The target is a Sushi domain of human complement decay-accelerating factor, a protein that protects host cells from complement attack. The site is mostly loops, with a little strand and helix, and offers a mixture of hydrophobic side chains, charges and exposed backbone.

The target sequence: RSCEVPTRLNSASLKQPYITQNYFPVGTVVEYECRPGYRREPSLSPKLTCLQNLKWSTAVEFCKK

The starting binder, an antibody Fv: VH: QITLKESGPTLVKPTQTLTLTCTFSGFSLDNIRIYGSWIRQPPGKALEWLASIRRSGKEDNNPSLKSRLTVTKDTSKNQVVLTMTNMDPVDTATYYCARQVFRKLQQLTIDIWGQGTLVTVSS VL: DIQMTQSPSSLSTSVGDRVTITCRASQDIFGDLAWYQQKPGKAPKLLIYAATNLQSGVASRFSGSGSGTDFTFTISSLQPEDVATYFCQQTFTDPPTFGQGTKLEIK

Numbering runs sequentially along each chain and follows no antibody scheme. Every structure here is predicted, and every binding outcome is inferred from those predictions, with nothing measured.

We begin with light-chain F30Q, in CDR-L1, where the phenylalanine lies against target Arg35 and Tyr38. Should the binder carry this mutation, its affinity is predicted to fall, so Phe30 stays. The glutamine hydrogen-bonds to target Tyr38 and the backbone of Asn10, but these bonds, made in competition with water, probably cannot repay the loss of a broad aromatic face.

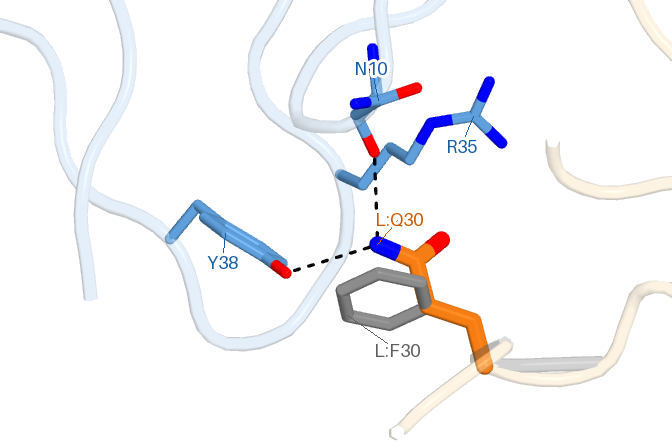
Light-chain F30Q near target Asn10, Arg35 and Tyr38, with the old binder laid onto the new pose, the old side chain gray, the new one orange and target residues blue. The close-ups each come from a single predicted structure, whose polar contacts are dashed; the text goes by what most predictions agree on, which may be fewer bonds.

Heavy-chain L105I changes a CDR-H3 leucine that rests on a hydrophobic patch of target Val5, Leu14, Ile19 and Phe24. Once it is made, the modelled interaction is about as strong as before, and the leucine is retained. Isoleucine still meets target Leu14 and Ile19 but exchanges Val5 and Phe24 for Ser13 and Lys15, apparently an even trade.

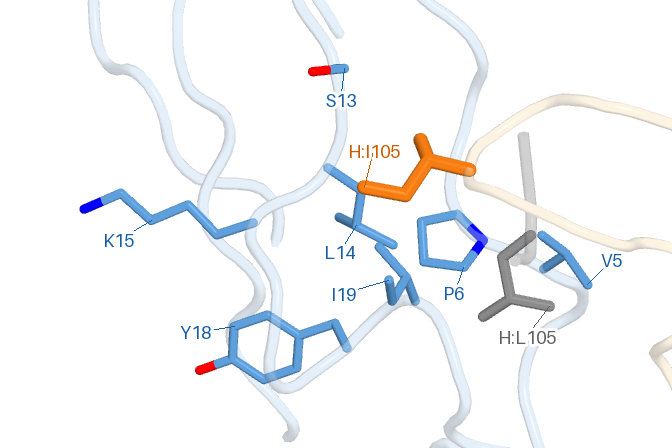
Heavy-chain L105I among target Val5, Ser13, Leu14, Lys15 and Ile19.

Light-chain F92L replaces a CDR-L3 ring that sits against target Asn10. Against the starting design, this variant wins on predicted binding and becomes the best design so far. Leucine keeps that contact, and its backbone now hydrogen-bonds to target Arg8, which heavy-chain Leu108 also reaches. The smaller side chain may let the loop settle more comfortably, although heavy-chain Leu105 gives up much of its packing.

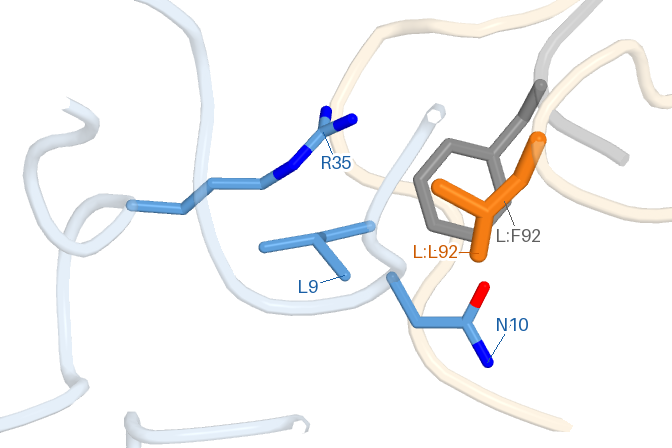
Light-chain F92L beside target Leu9, Asn10 and Arg35.

The next variant combines heavy-chain R33A/F102M with light-chain D28Y. Arg33, in CDR-H1, touches target Val5 and hydrogen-bonds to Asn22 and the backbone of Ile19 and Gln21. Phe102, in CDR-H3, leans on target Val5 and Arg8, while Asp28 grazes target Tyr38. With these mutations introduced, computed affinity falls, and none is kept. Methionine holds on to target Val5, but neither alanine nor tyrosine finds a lasting partner. The missing arginine bonds are a plausible cause, though the effects cannot be separated here.

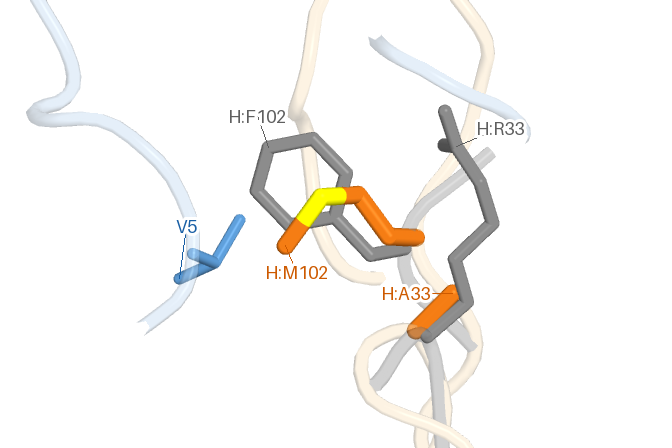
Heavy-chain R33A/F102M near target Val5, with the old binder laid onto the new pose.

Heavy-chain I32G/F102V comes with light-chain T91S. Ile32, in CDR-H1, nestles among target Glu4, Val5, Asn22 and Phe24; Phe102 covers target Val5 and Arg8; and the Thr91 backbone bonds to that same arginine. Should the binder carry all three, its affinity is expected to drop steeply, so they are set aside. Serine preserves the backbone bond, but valine meets only target Val5, and glycine scarcely reaches Glu4 and Val5. Lost hydrophobic bulk, perhaps with a floppier CDR-H1, is the likely cost.

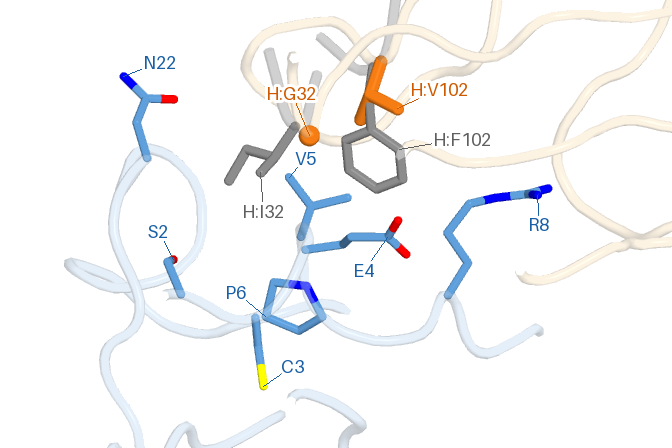
Heavy-chain I32G/F102V facing target Glu4, Val5, Arg8 and Asn22.

Light-chain D32E lengthens the CDR-L1 acid that forms a salt bridge with target Arg35. Once it is made, the predicted interaction is weakened, and aspartate stays. The bridge survives, but heavy-chain Ile32 leaves target Asn22 and heavy-chain Ser56 loses its backbone bond to target Glu4. Accommodating the extra methylene may nudge the whole Fv.

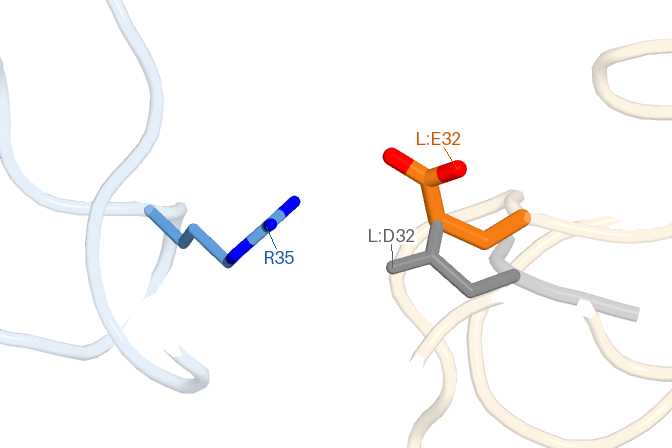
Light-chain D32E opposite target Arg35.

Heavy-chain I32L/K104N/Q106N alters CDR-H1 and CDR-H3 together. Ile32 contacts target Glu4, Val5, Asn22 and Phe24, Lys104 only brushes target Ile19 and Thr20, and Gln106 touches target Leu14 and bonds to its backbone. Against the best design so far, this variant is predicted to bind better, and all three mutations are carried forward. Leu32 keeps the old partners except target Val5, Asn104 settles onto target Ile19, and Asn106 adds target Ser13 while keeping the backbone bond. Shorter polar side chains may seat CDR-H3 more snugly, but this variant alone cannot assign credit.

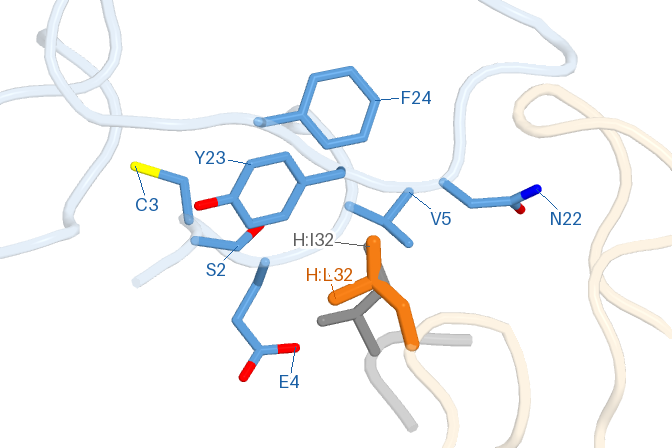
Heavy-chain I32L among target Glu4, Val5, Asn22 and Phe24.

Heavy-chain R103K changes a CDR-H3 residue with no persistent contact to the target. With it introduced, predicted affinity holds roughly steady, and the arginine remains. Lysine finds no partner either, as one might expect of a conservative swap away from the contact surface. Heavy-chain Arg33 loses its bonds to the target backbone in this model, at no evident cost.

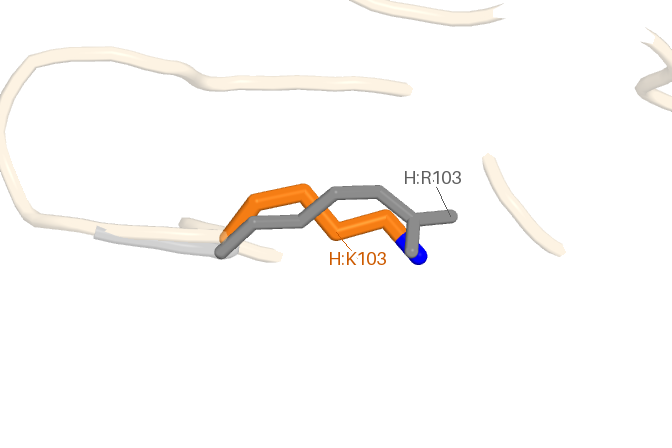
Heavy-chain R103K, with no target residue near enough to draw.

Heavy-chain R54K/F102D is paired with light-chain T91Q. Arg54, in CDR-H2, lies along target Glu4, Phe102 rests on target Val5, and Thr91 makes its backbone bond to target Arg8. Should the binder carry this set, its computed affinity falls sharply, so it is dropped. Lysine gains a salt bridge to target Glu4, but aspartate hardly meets Val5 and glutamine loses the bond to Arg8. A carboxylate is a poor neighbour for valine, and that mismatch or the lost bond could outweigh the new bridge.

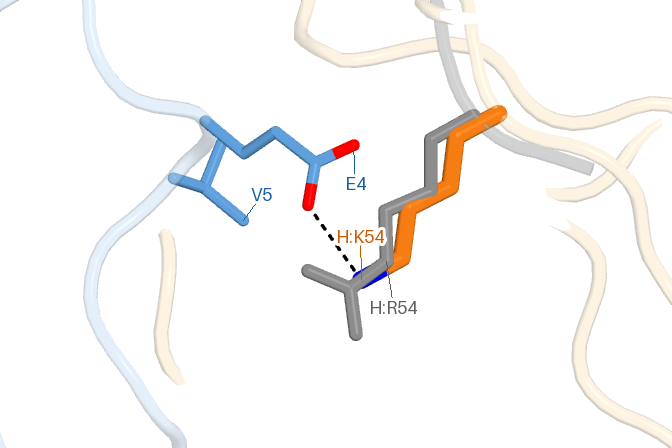
Heavy-chain R54K beside target Glu4 and Val5.

Heavy-chain R33N changes only the arginine that now lies against target Thr20 and hydrogen-bonds to Asn22 and the backbone of Ile19 and Thr20. Once it is made, the modelled interaction is badly undermined, and Arg33 is kept. Asparagine merely skims target Val5 and Asn22. It can donate hydrogen bonds too, but presumably lacks the reach to deliver them to this loop.

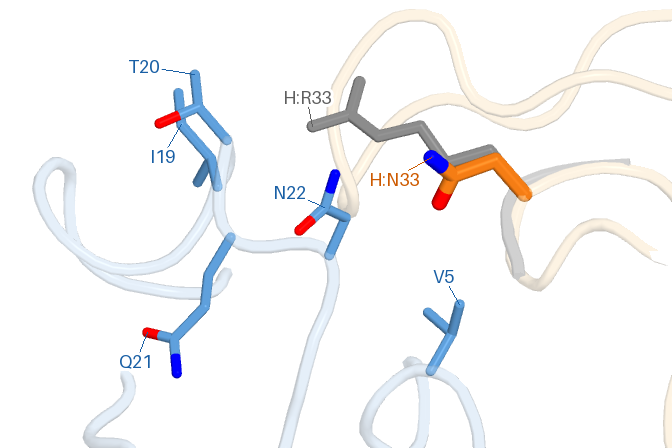
Heavy-chain R33N near target Val5, Ile19, Thr20, Gln21 and Asn22.

Heavy-chain L32I restores the original residue where leucine contacts target Glu4, Asn22 and Phe24. Against the best design so far, it about ties on predicted binding, and leucine stays. Isoleucine regains target Val5, while light-chain Thr93 loses a hydrogen bond to target Asn10 and light-chain Asp94 a salt bridge to target Arg8. Either isomer seems to serve, suggesting that the earlier triple mutation owes its gain more to one or both asparagines.

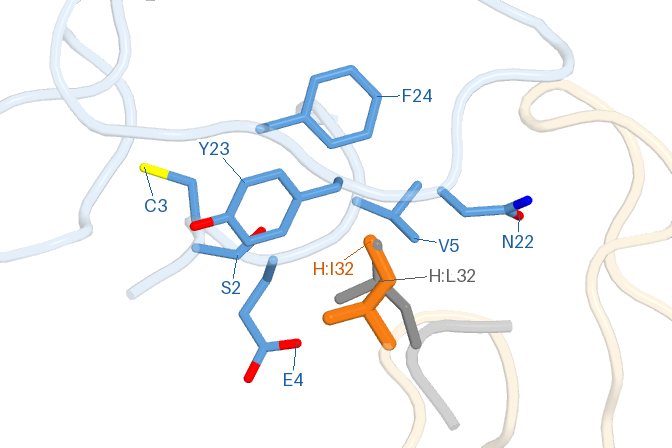
Heavy-chain L32I among target Glu4, Val5, Asn22 and Phe24.

In heavy-chain N31T/Y35W/V101F, Tyr35 of CDR-H1 just grazes target Val5, and neither Asn31 in the same loop nor Val101 in CDR-H3 has a steady target contact. With these mutations introduced, predicted affinity rises, and the variant becomes the best design so far. Tryptophan only brushes target Arg8, and the other two still make no lasting contact. The contacts do not explain the gain; better internal support for the loops is one possibility.

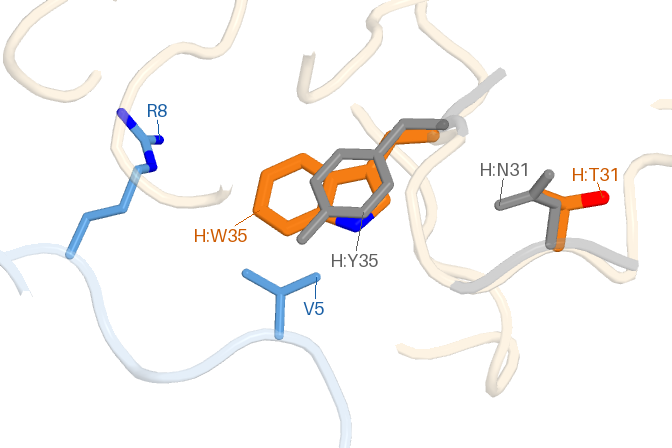
Heavy-chain N31T/Y35W with target Val5 and Arg8.

Next comes heavy-chain L32V/R54Y/N106M. Leu32 now touches target Glu4, Val5, Asn22 and Phe24, Arg54 glances off target Glu4, and Asn106 lies on target Ser13 and Leu14, bonding to the latter's backbone. Should the binder carry these mutations, a large fall in affinity is predicted, so none is adopted. Tyrosine meets target Glu4 and methionine spreads across target Arg8, Ser13, Leu14 and Tyr32. However, the backbone bond is gone, valine retains only target Asn22, and light-chain Asp32 loses its salt bridge. The added packing apparently cannot replace these interactions.

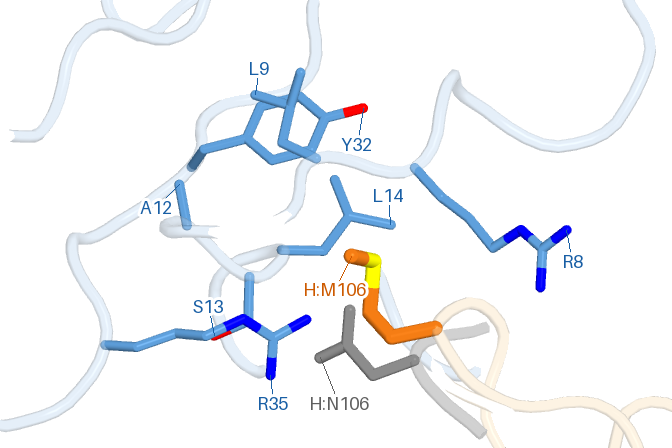
Heavy-chain N106M among target Arg8, Ser13, Leu14 and Tyr32.

Heavy-chain N104K puts the starting lysine back where asparagine rests on target Ile19. Once it is made, the predicted interaction is greatly weakened, and Asn104 stays. Lysine makes only glancing contact with Ile19, and neighbouring heavy-chain Leu105 comes off target Val5 and Leu14. This single reversal shows that the asparagine matters in the present background, perhaps because a compact, neutral residue lets the loop sit close to the hydrophobic patch.

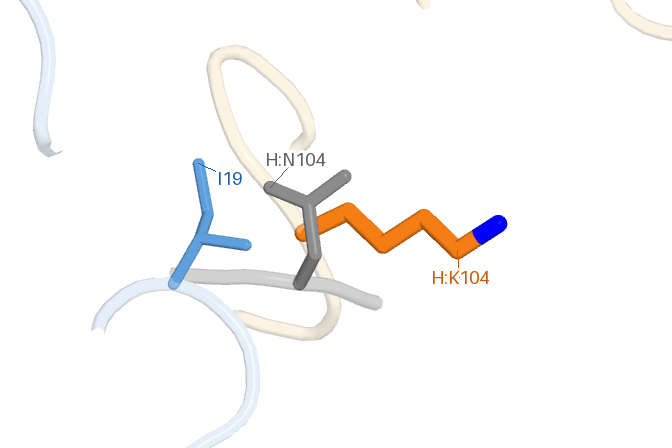
Heavy-chain N104K beside target Ile19.

Heavy-chain L32P/L105Y/L108I replaces three leucines. Leu32 contacts target Glu4, Val5, Asn22 and Phe24, Leu105 covers the hydrophobic patch and shares a backbone-to-backbone bond with target Ile19, and Leu108 brushes target Arg8. Against the best design so far, this variant loses heavily on predicted binding and is discarded. Tyrosine keeps the leucine's contacts, reaches target Pro6 and adds hydrogen bonds to Arg8 and Gln21, while isoleucine settles against Arg8. Proline, though, touches only target Asn22 and Tyr23. Its lost packing and constrained backbone may be responsible, but strain from the bulky tyrosine cannot be excluded.

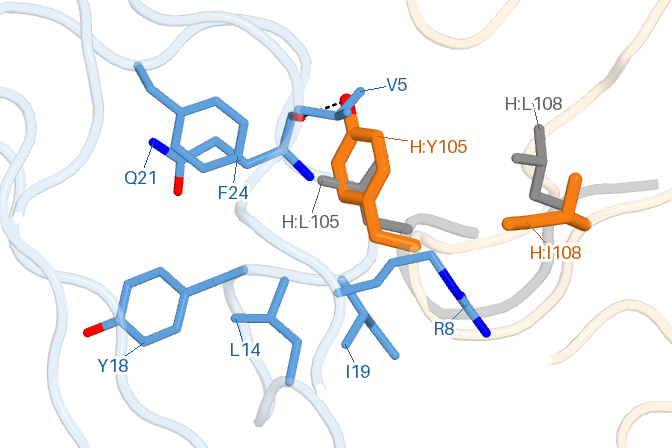
Heavy-chain L105Y/L108I among target Val5, Arg8, Leu14, Ile19, Gln21 and Phe24.

The best design overall carries heavy-chain N31T/I32L/Y35W/V101F/K104N/Q106N and light-chain F92L. It is predicted to bind far better than the starting design, and its interface is modelled with confidence.

Its sequence: VH: QITLKESGPTLVKPTQTLTLTCTFSGFSLDTLRIWGSWIRQPPGKALEWLASIRRSGKEDNNPSLKSRLTVTKDTSKNQVVLTMTNMDPVDTATYYCARQFFRNLNQLTIDIWGQGTLVTVSS VL: DIQMTQSPSSLSTSVGDRVTITCRASQDIFGDLAWYQQKPGKAPKLLIYAATNLQSGVASRFSGSGSGTDFTFTISSLQPEDVATYFCQQTLTDPPTFGQGTKLEIK

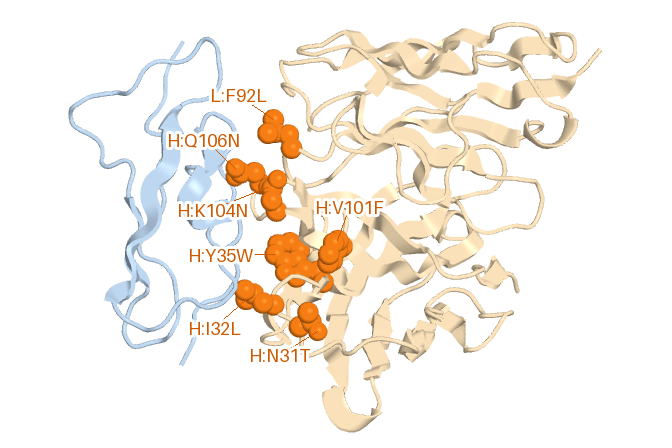
The whole final complex, with the target pale blue, the binder pale orange and side chains that differ from the start as orange spheres.

The predictions favor a binder that covers target Val5, Leu14, Ile19 and Phe24 with hydrophobic side chains: leucine or isoleucine at heavy-chain 32 and 105, supported by heavy-chain Phe102, whose replacements all occur in losing combinations. Around that patch, polar residues need the appropriate length. Heavy-chain 33 favors a long arginine reaching target Asn22 and the nearby backbone, whereas heavy-chain 104 favors a compact asparagine against target Ile19. Heavy-chain Asn106 bonds to the backbone of target Leu14, and heavy-chain Ser56 holds target Glu4.

On the light-chain side, the models prefer Phe30 against target Arg35 and Tyr38, the shorter acid Asp32 paired with target Arg35, and Leu92 beside target Asn10. Light-chain Thr93 and Asp94 add polar links to target Asn10 and Arg8, though a variant lacking those links does about as well. Heavy-chain Thr31, Trp35 and Phe101 are favored as a group despite little direct contact.

The changes to avoid are shortening heavy-chain Arg33, returning lysine to heavy-chain 104, lengthening light-chain Asp32 and trading the light-chain Phe30 ring for an amide. On the weaker evidence of combined mutations, small residues or proline at heavy-chain 32 and an acid facing target Val5 are also unpromising. A new hydrogen bond or salt bridge is no assurance of better predicted binding when it comes at the expense of the existing fit.